# Designing a nanobody against an anti-sigma factor antagonist

The target is an anti-sigma factor antagonist from Pseudomonadota.

Target sequence: MNIDVDRRDEAIVATVQAPRLDAAQASAFRTALLDVVKDGPTARLVLDLQAVKMIDSSGLGVLVSVLKSMGGRGSIAIAGASAAVQGVFKLTRLDRVFPLHDSVAAALAA

Starting nanobody, numbered sequentially along the chain: QVQLQESGGGLVQAGGSLRLSCAASGSVTNIKISGWYRQAPGKQREFVAISVGDDTLEAGSVKGRFTISRDNAKNTVYLQMNSLEPEDTAVYYCNVVYGMRQYWGQGTQVTVSA

Predicted structure:
């Protein structure tokens, strides 16, 4: 899975370049995100989903497991998600776990 | 239509354990997304635990003490609560997401005495 990583002092910005985060992509997505966060276990991850058109329970489960692996001091914020993708987070109440922001800039300013 | 019934709440001494159950009935099979929330008097409802498929997460305040699980043969979601503290006193609510809708139980009271 192609994830573009920009490591900054205050956060890791990861841009997911896949259109779908579903069961077919879940294993690759999990492996890629765990690799992104392994060097900064207490890091703040900003996940840019602007290229993602669809996410289902399998993709959401990956986010849950990666956040769990970061321990109590790591965090994941969501940036740039479409209205459809934001709706999935809100329906599942995972917007209470993963804060949603309109842009990477907004997520970093929070 | 899905209906949720919580049970297992009650009064317990600090350091004790409780297991909450949330039985789902109606047109529901294979619950994938479920969670537990709680509301203390005068506070907003707060996240306690969530299950998404086989992946689970507990809030930092209860990490290591509470465990969410489910039994899909019984359409039942559980919250095992160990090492209870007075700060855990609240009404506990089950949430299930099914068929593009959220469902909530009526809540069960948990009271932890010093």
């Amino acid at each position: 899975m192609n994830i573009d990583v920009d490591r900054r002092d205050e956060a890791i910005v990861a841009t997911v370049q896949a259109p779908r985060l579903d069961a077919a992509q879940a294993s690759a997505f999990r492996t890629a995100l765990l690799d992104v966060v392994k060097d900064g276990p207490t890091a703040r991850l900003v996940l840019d989903l602007q290229a993602v058109k669809m996410i289902d329970s399998s993709g959401l489960g990956v986010l849950v497991s990666v956040l769990k692996s970061m321990g109590g001091r790591g965090s994941i914020a969501i940036a740039g998600a479409s209205a459809a993708v934001q709706g999935v987070f809100k329906l599942t109440r995972l917007d209470r776990v993963f804060p949603l922001h309109d842009s990477v800039a907004a997520a970093l300013a929070a | 239509q899905v209906q949720l019934q919580e049970s297992g709440g009650g009064l317990v001494q600090a350091g004790g354990s409780l297991r909450l159950s949330c039985a789902a009935s109606g047109s529901v099979t294979n619950i994938k997304i479920s969670g537990w929330y709680r509301q203390a008097p005068g506070k907003q409802r707060e996240f306690v635990a969530i299950s998404v498929g086989d992946d689970t997460l507990e809030a930092g305040s209860v990490k290591g003490r509470f465990t969410i699980s489910r039994d899909n043969a019984k359409n039942t979601v559980y919250l095992q609560m160990n090492s209870l503290e007075p700060e855990d006193t609240a009404v506990y609510y089950c949430n299930v997401v099914y068929g593009m809708r959220q469902y909530w139980g009526q809540g069960t009271q948990v009271t932890v005495s010093a």

All structures and binding outcomes here are computational predictions, and none has been measured.

## 1. N95T

As long as N95T is included, the binder is predicted to fall far short of the reference, our best design so far, which is initially the starting nanobody. N95, in the binder's CDR3, only grazes target R93, yet with threonine the model cannot place the binder reliably. So slight a contact does not explain the loss.

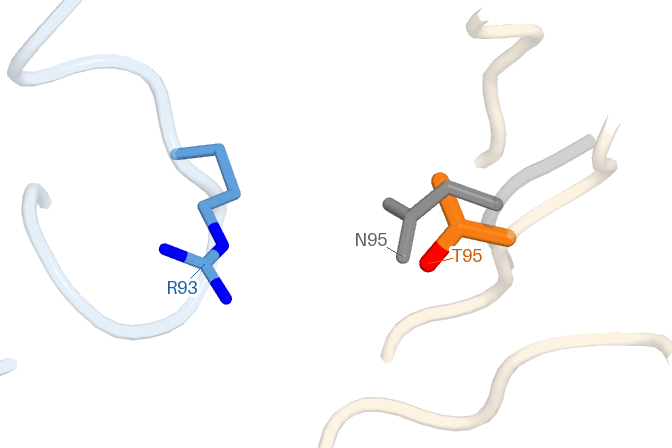
N95T beside target R93, with the old side chain in gray, the new one in orange and target residues in blue. Throughout, dashed lines are the polar contacts of just the one model drawn; the description keeps to bonds found in a majority of the models.

## 2. R101Y

We try R101Y, and modelled binding drops sharply. The binder's R101, also in CDR3, merely brushes target L91, and the tyrosine mutant has no dependable binding orientation. The lost positive charge may matter, although the contacts do not show why.

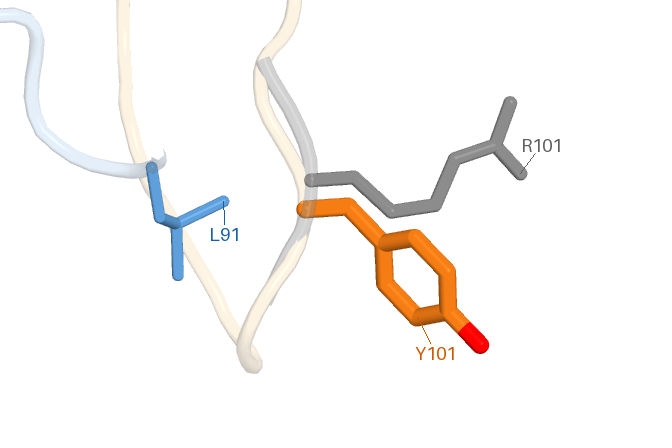
R101Y near target L91.

## 3. L57Q

Were the binder to take on L57Q, we would expect a large loss of binding. Its CDR2 residue L57 rests against target V97, whereas the glutamine mutant finds no convincing fit. A polar amide is probably a poor substitute for leucine against this hydrophobic surface.

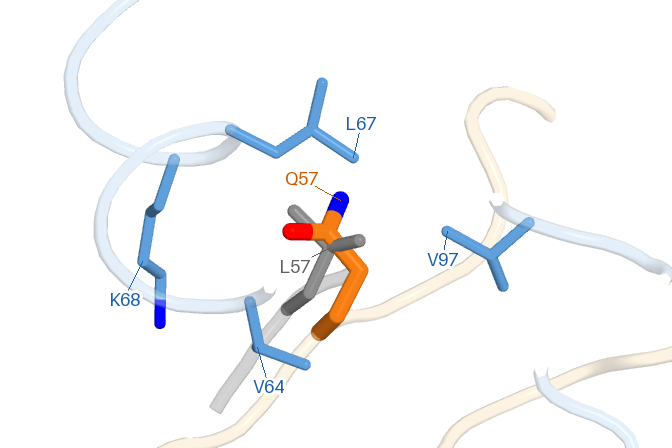
L57Q with target V64, L67, K68 and V97.

## 4. R101D

R101D against the reference: much weaker, by prediction. Aspartate skims target L91 just as arginine does, so the contacts again offer no explanation. Like tyrosine, it removes the positive charge at this binder position.

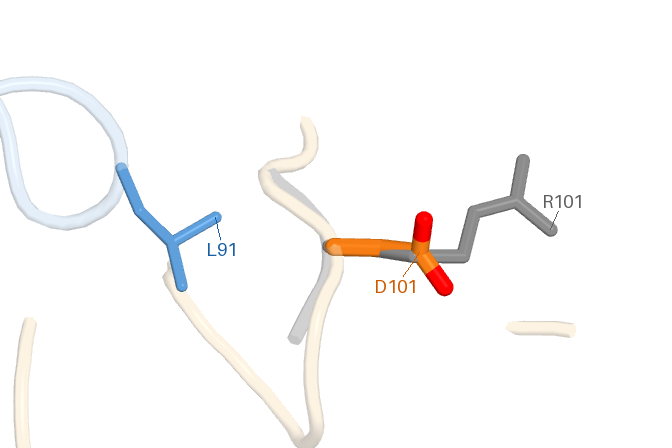
R101D near target L91.

## 5. Q102E

The takeaway for Q102E is that predicted binding deteriorates. Q102, in the binder's CDR3, hydrogen-bonds to the backbone of target L91 and lies against target R93. Glutamate replaces these contacts with a salt bridge to R93. Glutamine's amide can donate a hydrogen bond to a backbone carbonyl and a carboxylate cannot, so the new charge pair seems not to repay what is lost.

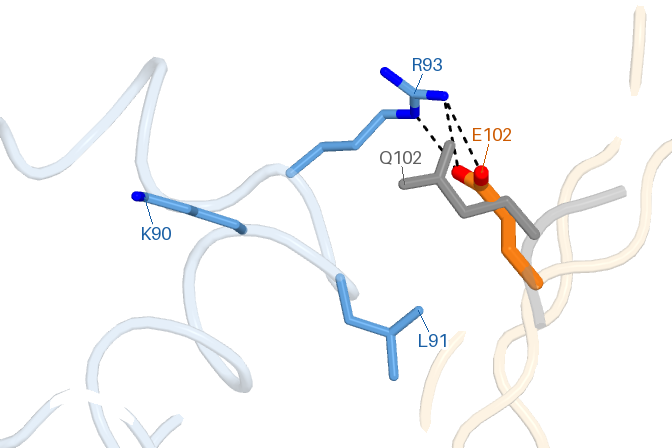
Q102E with target K90, L91 and R93.

## 6. D55R

The D55R mutant is predicted to bind the target less well. D55, in the binder's CDR2, sits against G61, V64 and S65 on a target helix. Arginine still contacts G61 and S65 and adds a hydrogen bond to S65, but it loses V64 and brings a positive charge close to target R30. Repulsion is a likely cost.

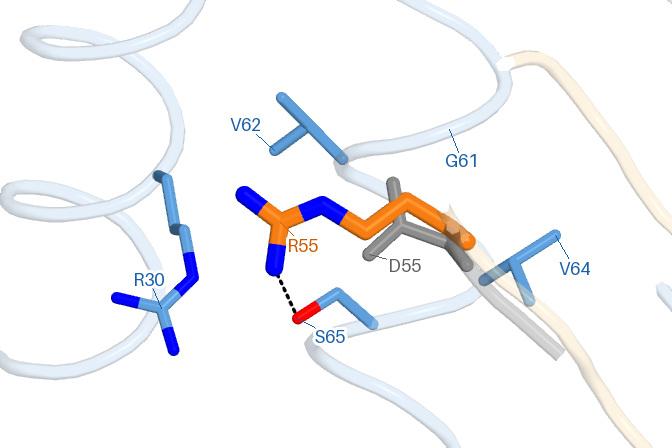
D55R with target R30, G61, V64 and S65.

## 7. I50R

With I50R included, the binder is expected to underperform the reference badly. Its CDR2 residue I50 makes a hydrophobic contact with target L94, and arginine leaves the binder's placement uncertain. A long, charged side chain plausibly suits this nonpolar spot poorly.

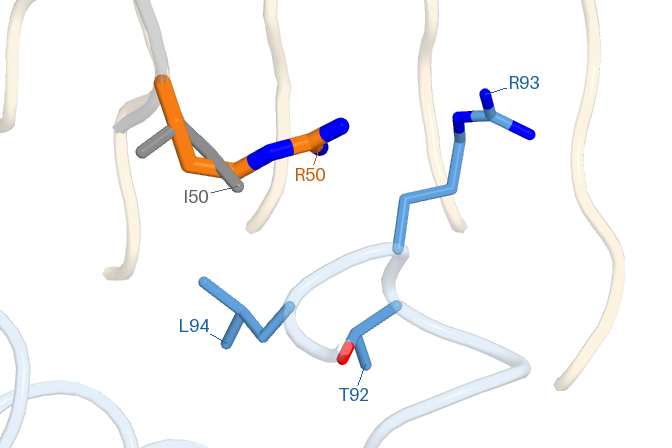
I50R laid onto the earlier design's pose, with target T92, R93 and L94.

## 8. R101K

We try R101K, and binding holds about steady in the model. Lysine, like arginine, has only a glancing contact with target L91. Since lysine is tolerated while tyrosine and aspartate are not, we can infer a preference for a long, positive side chain, though no contact accounts for it. The reference keeps R101.

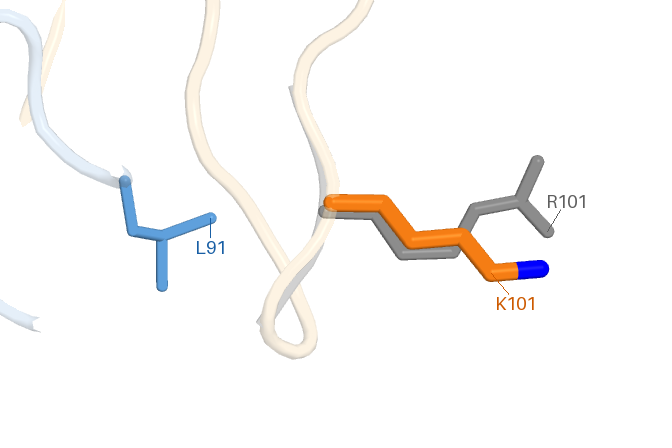
R101K near target L91.

## 9. T56W

Giving the binder T56W yields a predicted improvement in binding. T56, in CDR2, hydrogen-bonds to target K68 through both its backbone and its side chain. Tryptophan gives up that bonding and lies against K68, where its broad ring may cover the lysine's hydrocarbon stem. Binder L57 also gains contact with target L67, and binder K63 hydrogen-bonds to the backbone of target G71. T56W joins the reference.

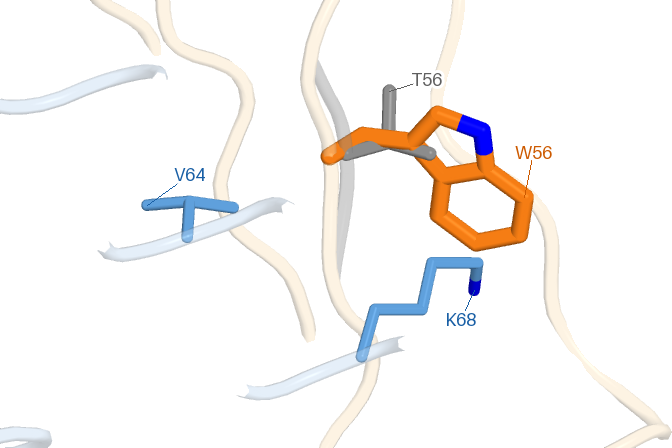
T56W with target V64 and K68.

## 10. G53L

G53L against the reference: stronger, according to the model. The binder's G53, in CDR2, has no side chain and no lasting target contact, whereas leucine reaches target S57 and S58, probably covering helix surface that was unused. Binder Q102 gains a hydrogen bond to the backbone of target K90, while binder K63 loses its bond to target G71. The reference now carries G53L/T56W.

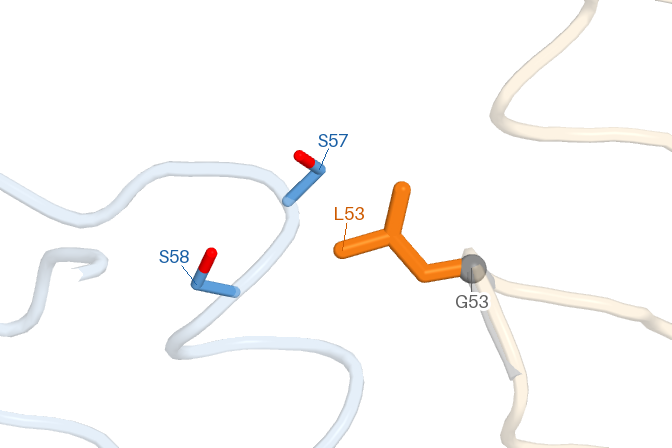
G53L with target S57 and S58.

## 11. I50Q

For I50Q, the takeaway is a decline in predicted binding. Glutamine keeps isoleucine's contact with target L94 and adds a hydrogen bond to the backbone of target T92, but the surrounding interface shifts. Binder F47 moves from target V97 to R96, binder D55 loses target G61, and binder W56 trades its packing against target K68 for a backbone hydrogen bond. Binder K32 picks up target S57. The extra polar bonds apparently do not make up for the disturbed packing.

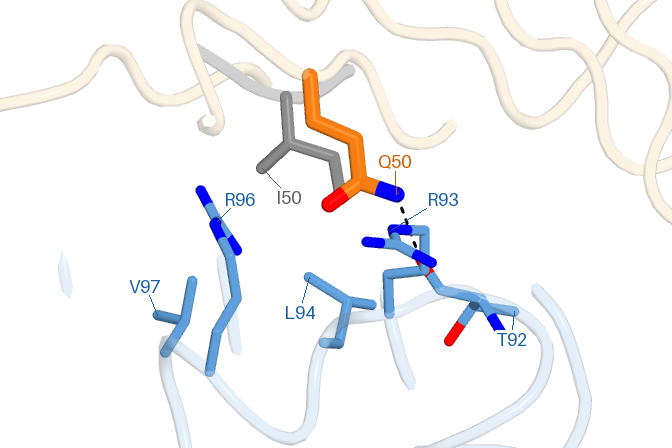
I50Q with target T92, L94, R96 and V97.

## 12. L53M

The L53M mutant binds the target worse in the prediction. Leucine contacts both target S57 and S58, while methionine retains only S57. Binder V52 gains target V64 and binder K63 regains its bond to target G71, but binder Q102 loses its bond to target K90. Leucine's branched shape may fit better than a flexible, unbranched chain.

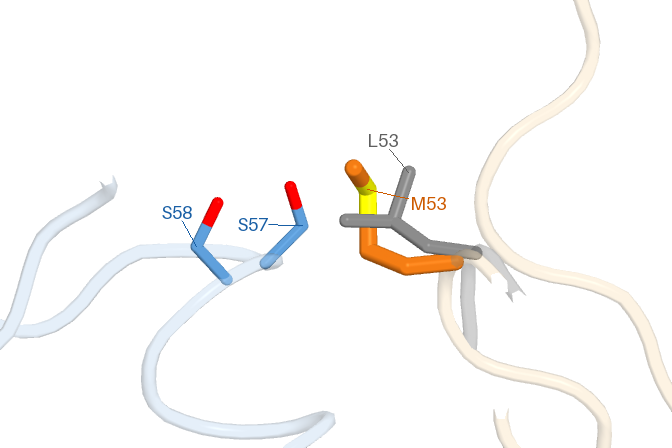
L53M with target S57 and S58.

## 13. V52T

As long as it carries V52T, the binder is predicted to trail the reference by a wide margin. Its CDR2 residue V52 nestles against target S57, L60 and G61, and the threonine mutant cannot be positioned with confidence. The two side chains are nearly the same shape, so the likely problem is a hydroxyl where the target favors a methyl group.

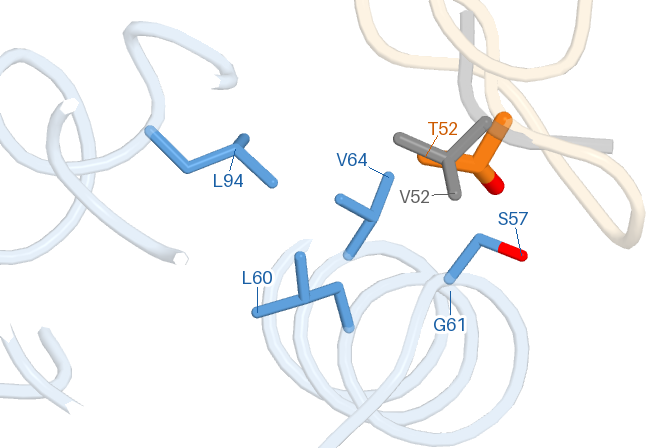
V52T with target S57, L60, G61 and V64.

## 14. L53D

We try L53D, and computed binding drops. Aspartate hydrogen-bonds to target S57 but gives up leucine's packing against S57 and S58. Glycine, methionine and aspartate all miss S58, which suggests that covering both serines matters more than bonding to one.

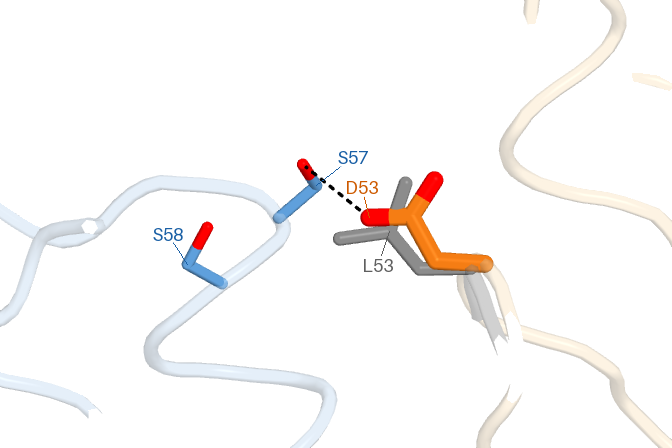
L53D with target S57 and S58.

## 15. I50F

Were the binder to adopt I50F, the predicted result would be a severe loss of binding. Phenylalanine contacts target L94 as isoleucine does, but binder Q102 loses its hydrogen bond to target K90. These contacts hardly explain the size of the drop, though the ring may be too bulky. Taken with arginine and glutamine, it suggests that this position needs both a compact shape and nonpolar character.

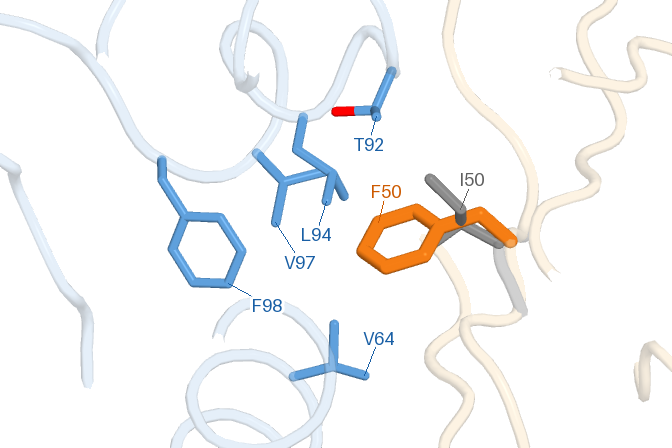
I50F with target V64, T92, L94, V97 and F98.

## 16. W56H

W56H against the reference: far weaker, as modelled. Histidine replaces tryptophan's packing against target K68 with a backbone hydrogen bond. The binder also loses the contact of its L57 with target L67, the salt bridge from its E58 to target K68, and the bond from its Q102 to target K90. Threonine and histidine both hydrogen-bond to K68 and both fare worse than tryptophan, pointing to the value of a large ring.

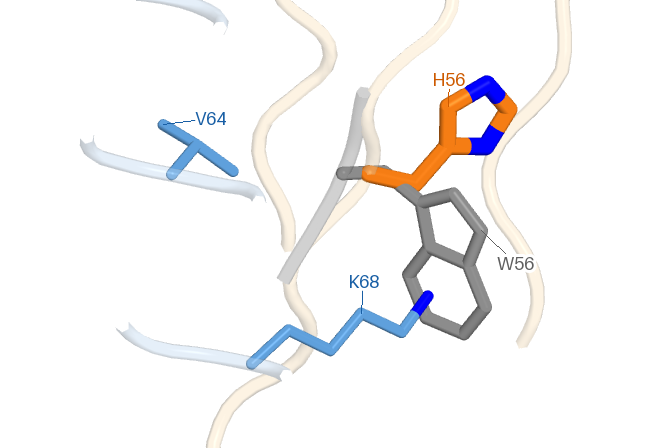
W56H with target V64 and K68.

## 17. D55S

The takeaway for D55S is that predicted binding improves. In the current reference, binder D55 forms a salt bridge with target R30 and lies against target G61, V64 and S65. Serine gives up the salt bridge, keeps the packing and adds a hydrogen bond to the backbone of G61. A small, neutral hydrogen-bond donor seems to suit this close approach to the helix better than either aspartate or arginine. D55S joins the reference.

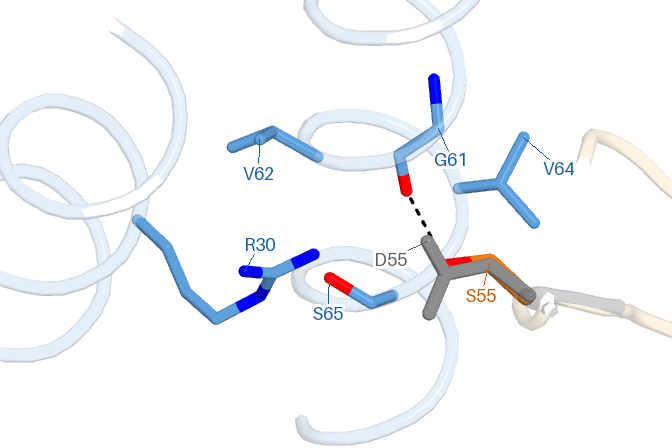
D55S with target R30, G61, V64 and S65.

## What the predictions favor

The best design is G53L/D55S/T56W. It has a confidently modelled interface and is predicted to bind far better than the starting nanobody.

Final sequence: QVQLQESGGGLVQAGGSLRLSCAASGSVTNIKISGWYRQAPGKQREFVAISVLDSWLEAGSVKGRFTISRDNAKNTVYLQMNSLEPEDTAVYYCNVVYGMRQYWGQGTQVTVSA

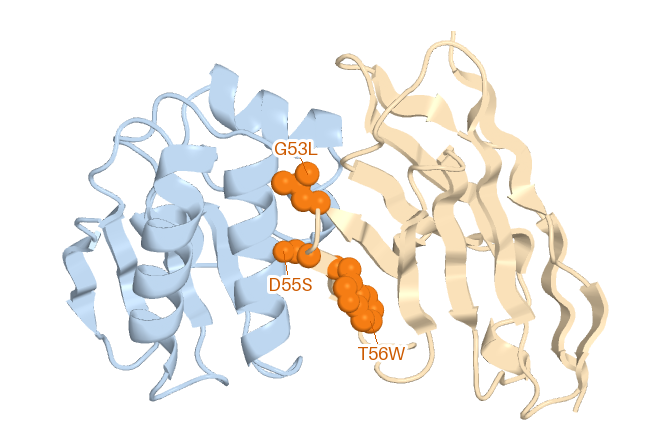
The whole final complex, with the target in pale blue, the binder in pale orange and the side chains that differ from the start as orange spheres.

Along the target helix from S57 to K68, the predictions favor close packing by CDR2. That means binder leucine at 53 over target S57 and S58, valine at 52 against target L60 and G61, and serine at 55 bonding to the target G61 backbone. At the far end, binder W56 and L57 lie against target K68, with binder E58 supplying the opposite charge.

Around target K90 to V97, they favor a compact hydrophobic residue at binder position 50 against target L94, and a neutral amide at 102 bonding to the target K90 and L91 backbone. Binder framework residues Y37 and W104 meet target R93, and binder F47 meets target V97, although these three are untested by mutation. Binder N95 and a positive residue at 101 are also preferred, for reasons the contacts leave open.

The predictions argue against polar replacements at binder positions 50, 52, 53 and 57, a bulky ring at 50, a smaller ring at 56, and positive charge near target R30. They also caution against trading a good fit for a salt bridge, since at both 55 and 102 a neutral side chain that hydrogen-bonds to the target backbone comes out ahead.